The starting design was a helical minibinder of 84 residues, modelled against a bacterial XRE family plasmid maintenance system antidote protein.

Target sequence: MNQTQVLRPATPGDVLLSQFLEPNRISQTALATYTGWTRKHVNQLCHGKVAITIDSALILAKVFGNDPDFWLDLQKKVDLWDALHSEDRRSRIDKARPFQLLAA

Starting design: SIEEAFRSLVRAARRLGFPPSEWADVVNALFQVRRESREGGEEEIMRELVRELEEALRAGDAERIREVARKAEAAAEEVYRRAQ

Folding the sequences together gives this model.
Amino acid sequence: MNQTQVLRPATPGDVLLSQFLEPNRISQTALATYTGWTRKHVNQLCHGKVAITIDSALILAKVFGNDPDFWLDLQKKVDLWDALHSEDRRSRIDKARPFQLLAA
Amino acid sequence: SIEEAFRSLVRAARRLGFPPSEWADVVNALFQVRRESREGGEEEIMRELVRELEEALRAGDAERIREVARKAEAAAEEVYRRAQ
Repeated sequence: MNQTQVLRPATPGDVLLSQFLEPNRISQTALATYTGWTRKHVNQLCHGKVAITIDSALILAKVFGNDPDFWLDLQKKVDLWDALHSEDRRSRIDKARPFQLLAA
Repeated sequence: SIEEAFRSLVRAARRLGFPPSEWADVVNALFQVRRESREGGEEEIMRELVRELEEALRAGDAERIREVARKAEAAAEEVYRRAQ
């Protein structure tokens, strides 16, 4: 409960920039070369403008030698936080009800 | 050295078989501390957490790694609240 309350989790882009690119002195242009993505797409990903997809997670995992679930879990956590902290989306989610037979 | 610790963490997580979702929690917590500490000017908190993490990695001690993540999350929230 408290783990999602106060601070928005890092996006995959936040982690990519600060933990993978900067420490290894890899430019966004170089990452575009290694991934086959455009520089625009890399920039959008790094700034959280586009989400990690399954394909993106697999590509990043291959480039950096880690598990694709790492990238997917980062995206899932920020998406959950965003959904729960959006008044509009929270309102829609709160309308859902458990199955009648299982709930009072 | 912060950067070196992070590169070591990525390699260690794979070698130790650390579950990816728990690893994402560790990385997220450390990212939040680093961000809040830089903005608040409290780099000492980050250095201590990195030191503890490096020791836990050398020991291959998954529970100590989880403890560092919990400390990092608490520290990030404290630094954030003090800046409010």

The binder's second helix supplied most of the interface. Its W23, A24 and V27 gathered around target F70, its D25 formed a salt bridge with target K77, and its N28 and Q32 hydrogen-bonded to the backbone of the target's N-terminal loop. The first helix lay against target Q19, F20 and P23, while Y80, on the fourth, rested on target V6 and L7. All structures and binding effects described here were computed, and none was measured.

The mutant F31->Y was predicted to bind about as tightly as the starting design, which remained the current lead. On the second helix, tyrosine lay against target A10, D14 and S18 just as phenylalanine had. The ring appeared to do the work, with the added hydroxyl finding no partner of its own.

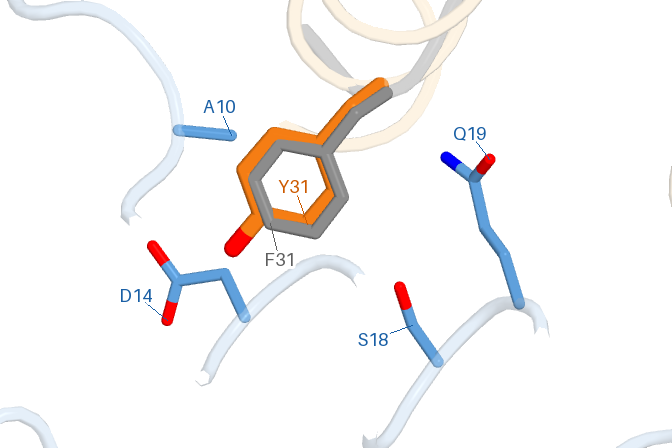
F31->Y beside target A10, D14, S18 and Q19, with the old side chain in gray, the new one in orange and target residues in blue. Only one of the repeated predictions is pictured each time, with dashes for its possible hydrogen bonds; some don't hold up in repeat predictions, and the text doesn't count them.

Combining D25->A with E73->P weakened predicted binding. Binder D25 had paired with target K77, whereas binder E73, in the fourth helix, had no lasting contact, and the mutant could not be placed reliably. Alanine cannot form a salt bridge and proline tends to disrupt helices, so either mutation could have been responsible.

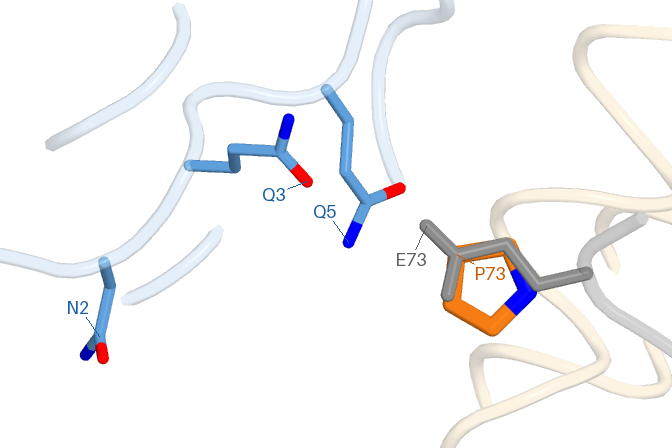
The binder's E73->P, shown with target N2, Q3 and Q5.

With S21->M, the binder was predicted to bind more weakly. Near the start of the second helix, serine had sat against target D73 and made a backbone hydrogen bond to it. The mutant's position was uncertain, but a long, nonpolar side chain may have been a poor match for this charged patch.

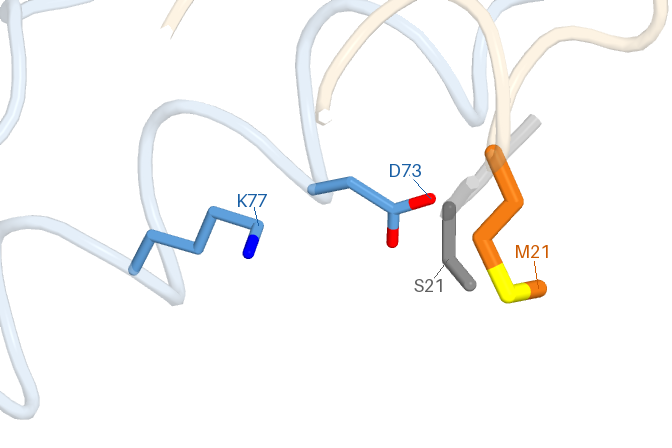
S21->M next to target D73 and K77.

Y80->L gave a mutant expected to bind far more weakly. The tyrosine had reached from the fourth helix to target V6 and L7, and no dependable arrangement emerged without it. Leucine is also hydrophobic, which suggested that this stretch of loop needed the reach or broad face of the ring.

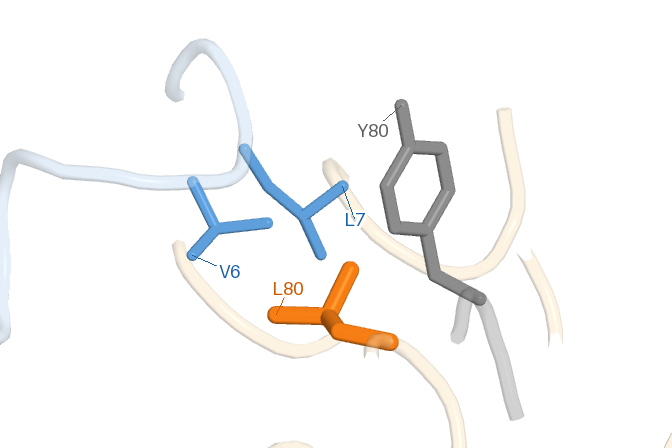
Y80->L laid onto the earlier design's pose, with target V6 and L7.

Predicted binding was weaker after A24->I. Alanine had nestled against target F70 and L74, and the mutant had no well-defined placement. Isoleucine suits such neighbors chemically, so its branched bulk was the likelier difficulty at a point where the helix approached the target closely.

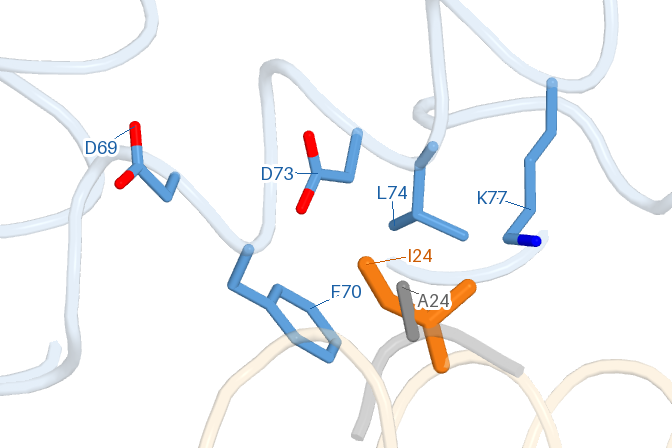
A24->I among target D69, F70, D73, L74 and K77.

R7->H left predicted binding essentially unchanged and was not retained. On the first helix, arginine's hydrogen bond to the backbone of target P23 gave way to histidine resting against the same proline, and binder F31 lost its contact with target S18. That particular hydrogen bond therefore seemed replaceable.

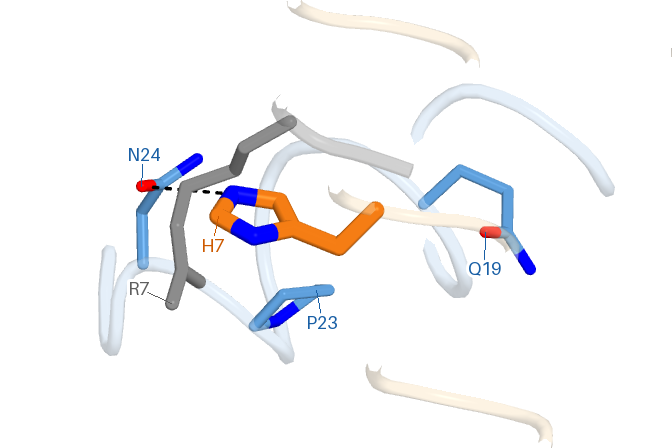
R7->H near target Q19, P23 and N24.

The mutant carrying W23->L and F31->Y was predicted to bind more tightly and became the current lead. Leucine kept the contact that tryptophan had made with target F70, while Y31 lay on target A10 and D14 but no longer on S18. Elsewhere, binder A24 and D25 settled against target K77, and binder Q32 gained a hydrogen bond to the backbone of target L7. Since F31->Y alone had made little difference, the gain pointed to W23->L, by itself or in concert with the tyrosine. A smaller hydrophobic side chain may have let the second helix seat better.

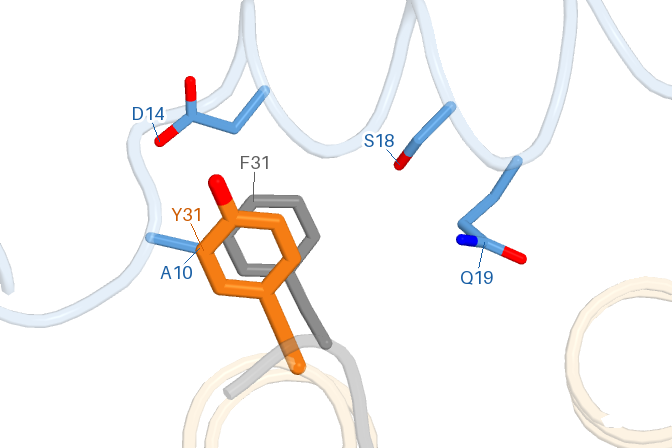
F31->Y in the double mutant, with target A10, D14, S18 and Q19.

Introducing F6->L and L23->F into this lead produced a binder predicted to bind more weakly. Binder F6 had leaned on target Q19, and L23 on target F70, but the new contacts could not be established. Losing a ring on the first helix and restoring one on the second were both plausible causes, and the pairing did not separate them.

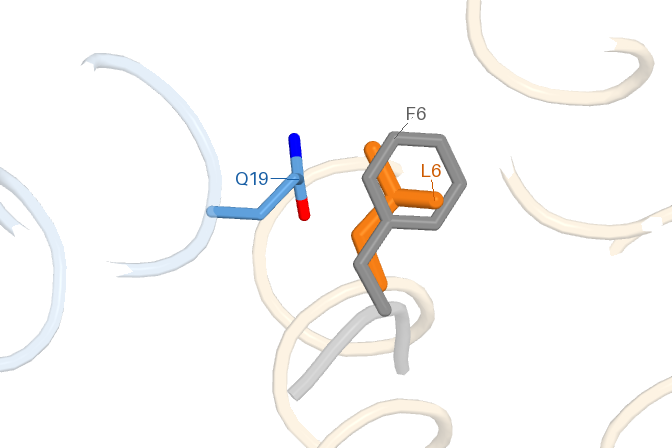
F6->L beside target Q19.

Q32->D together with R35->M was computed to bind far more weakly. Binder Q32 had touched target L7 and hydrogen-bonded to target Q5 and the backbone of L7 and R8, while binder R35 also bonded to the R8 backbone. No trustworthy complex was obtained. Neither the aspartate nor the methionine side chain normally donates hydrogen bonds, so the pair probably undid this polar attachment to the loop.

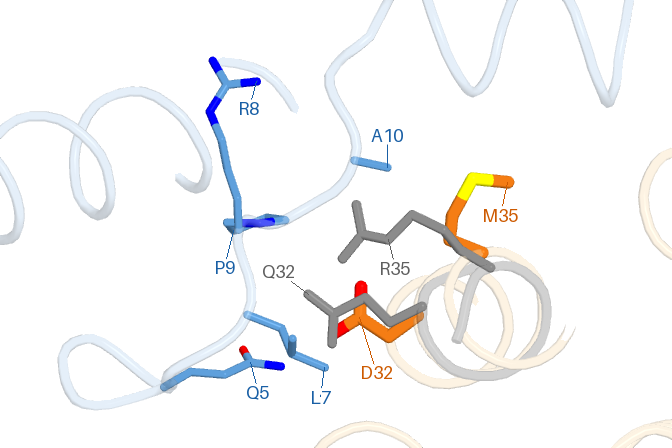
Q32->D and R35->M laid onto the earlier design's pose, with target Q5, L7, R8, P9 and A10.

For A24->D with Y31->K, the prediction was much weaker binding. Binder A24 had fitted against target D73, L74 and K77, and Y31 had covered target A10 and D14. The mutant lacked a reliable placement. A carboxylate crowded beside target D73 may have been costly, as may the exchange of a flat ring for a flexible, charged chain.

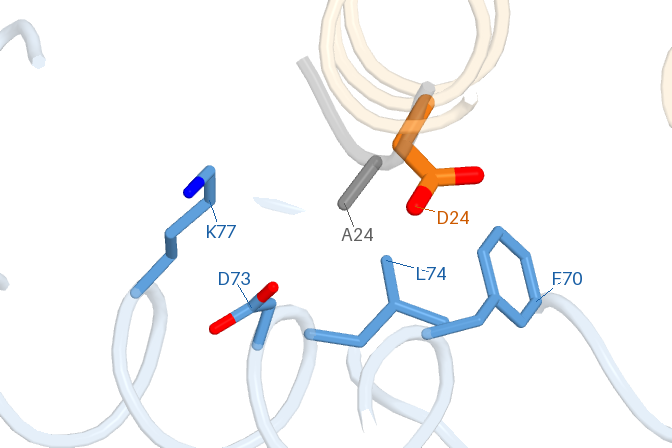
A24->D laid onto the earlier design's pose, with target F70, D73, L74 and K77.

The double mutant S21->E and Y31->I was expected to bind more weakly. Binder S21 had hydrogen-bonded with target D73 and K77, and Y31 had lain over target A10 and D14. Where the replacements sat was unresolved. Glutamate might have been repelled by D73, or isoleucine might have covered the ring's patch poorly.

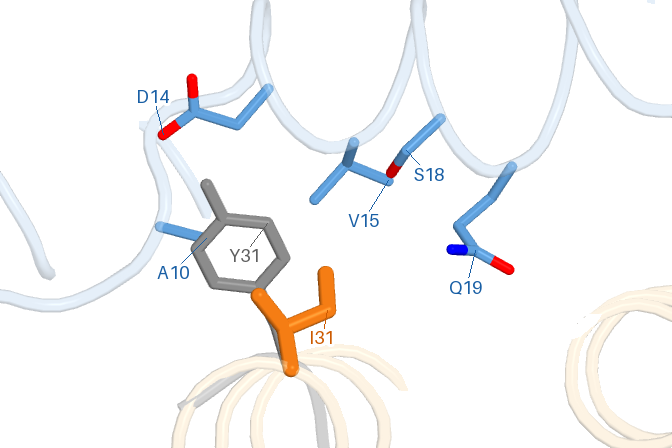
Y31->I with target A10, D14, V15, S18 and Q19.

V27->Y was predicted to make the current lead bind far more weakly. Valine had occupied a central position on the second helix, against target V15 and F70. Tyrosine is considerably larger, but the mutant could not be positioned with confidence, and the contacts did not explain the loss.

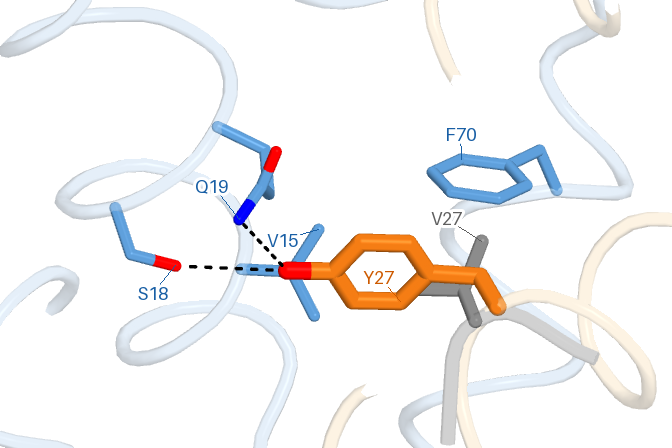
V27->Y among target V15, S18, Q19 and F70.

A24->E also led to much weaker predicted binding. It put a long, acidic side chain where alanine had met target D73, L74 and K77, and left the complex poorly defined. Taken with the isoleucine mutant and the aspartate-containing pair, this suggested a site with little spare room, where negative charge near D73 added a further penalty.

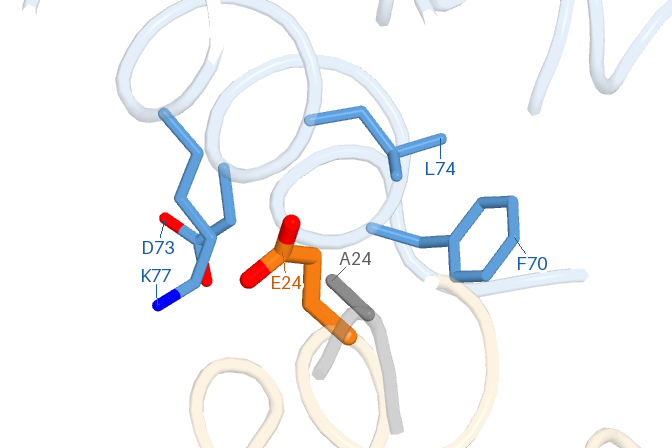
A24->E facing target F70, D73, L74 and K77.

With G40->Y, the binder was predicted to bind more tightly, and this mutant became the current lead. Neither residue at this position, far along the second helix, made a persistent contact with the target. Binder A24 shifted, regaining target F70 and leaving D73 and K77. Direct contacts did not account for the gain, although replacing a flexible glycine might have steadied the helix.

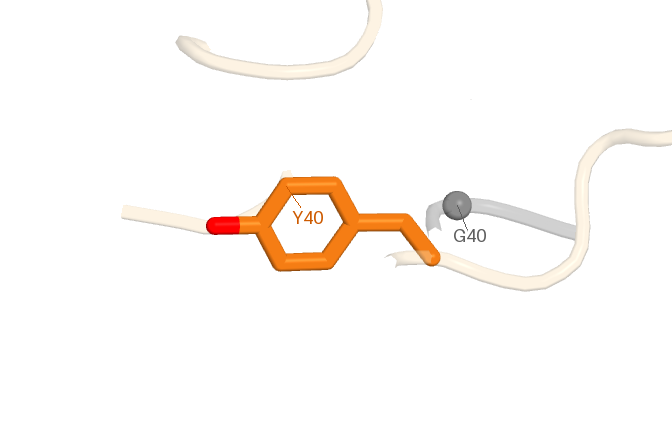
G40->Y, with no target residue close enough to be drawn.

The R34->A mutant was expected to bind about as tightly as the current lead and was not carried forward. Arginine had only grazed target S18 and Q19, and alanine made no regular contact, while binder P20 lost touch with target F70. The long, charged side chain apparently contributed little.

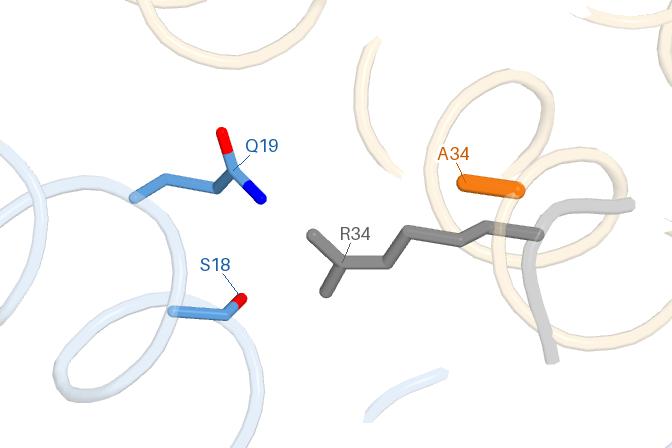
R34->A near target S18 and Q19.

V27->Y, now made in the lead containing Y40, was predicted to bind far more tightly and became the current lead. Tyrosine kept valine's contacts with target V15 and F70, extended to Q19 and F20, and formed a backbone hydrogen bond with Q19. The first helix also engaged more fully: binder F6 met target P23, R7 met target N24, and R14 bonded to the backbone of target F64. Binder S21 gave up its backbone hydrogen bond to target D73.

The larger ring seemed to bridge the target's hydrophobic residues more completely than valine could. Yet the same mutation had been strongly unfavorable in a binder differing only at position 40. Its predicted benefit thus depended on G40->Y, for reasons the contacts did not reveal.

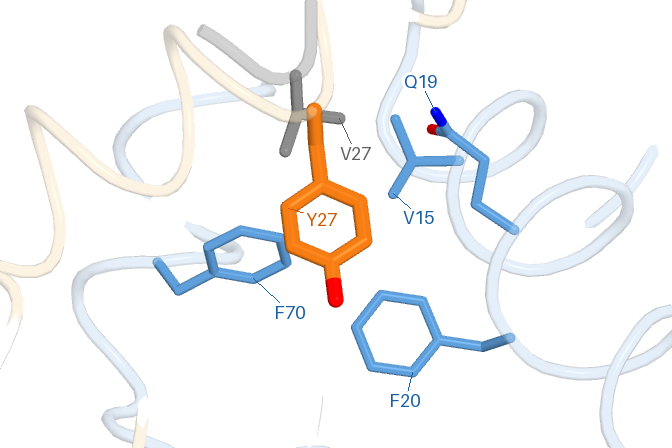
V27->Y among target V15, Q19, F20 and F70.

S21->H made no appreciable difference to predicted binding, and serine was kept. Its hydrogen bonds with target D73 and K77 were reduced to glancing contacts with histidine, and binder R14 lost its bond to the backbone of target F64. The serine's bonds were evidently dispensable in this lead. Histidine's polarity may have suited the site better than methionine had, though the two were tested in different backgrounds.

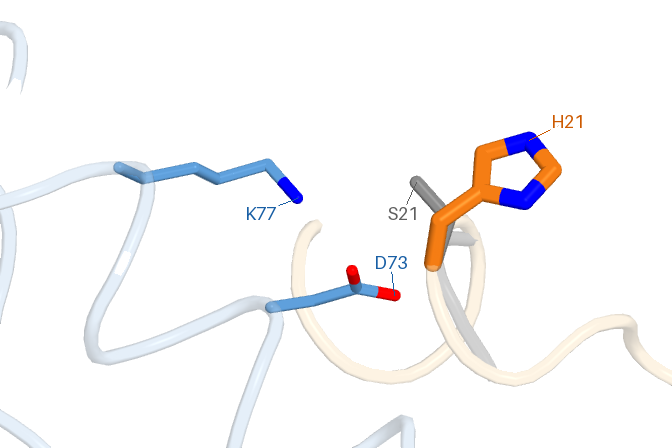
S21->H next to target D73 and K77.

P20->D combined with K71->R was predicted to bind far more weakly. Aspartate retained proline's contacts with target D67, D69 and F70, but brought a negative charge close to D67. Binder S21 and A24 lost their contacts with target D73, although binder D25 also escaped its unfavorable proximity to that residue. Position 71, on the fourth helix, had no sustained target contact as lysine or arginine. Repulsion at position 20 was therefore the more plausible cause, but neither mutation was tested alone.

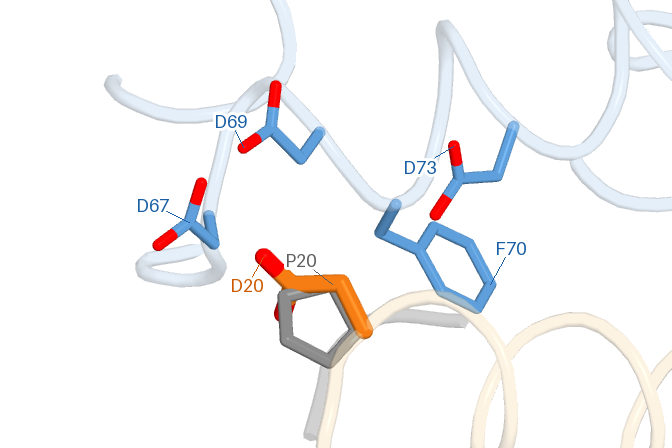
P20->D beside target D67, D69, F70 and D73.

The best design overall carried W23->L, V27->Y, F31->Y and G40->Y. It was predicted to bind far more tightly than the starting design, with a confidently modelled interface.

Final design: SIEEAFRSLVRAARRLGFPPSELADVYNALYQVRRESREYGEEEIMRELVRELEEALRAGDAERIREVARKAEAAAEEVYRRAQ

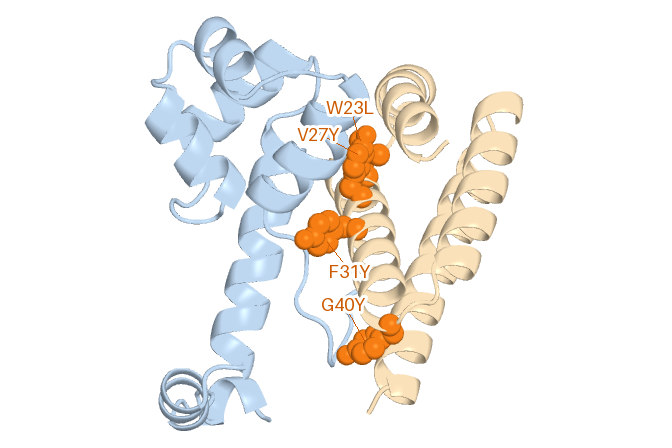
The whole final complex, with the target in pale blue, the binder in pale orange and the side chains that differ from the start as orange spheres.

Taken together, the predictions favored a binder whose second helix presented closely fitted, largely hydrophobic side chains around target F70: proline at 20, leucine at 23, a small alanine at 24 and tyrosine at 27, the last only when accompanied by tyrosine at 40. Along the target's N-terminal loop, they favored hydrogen-bond donors at binder positions 28, 32 and 35, with aromatic rings at 31 and 80, although N28 was never varied and Q32 and R35 were changed only together. The first helix added support through F6, V10 and R14, while positions 7 and 21 tolerated histidine and position 34 tolerated alanine.

The predictions disfavored bulk or negative charge at binder position 24, methionine at 21 and leucine at 80. Less certainly, because the evidence came from paired mutations, they argued against placing acidic residues at 20 or 21 near the target's aspartates, removing the loop's hydrogen-bond donors, giving up the salt bridge from binder D25 to target K77, or putting proline within the fourth helix.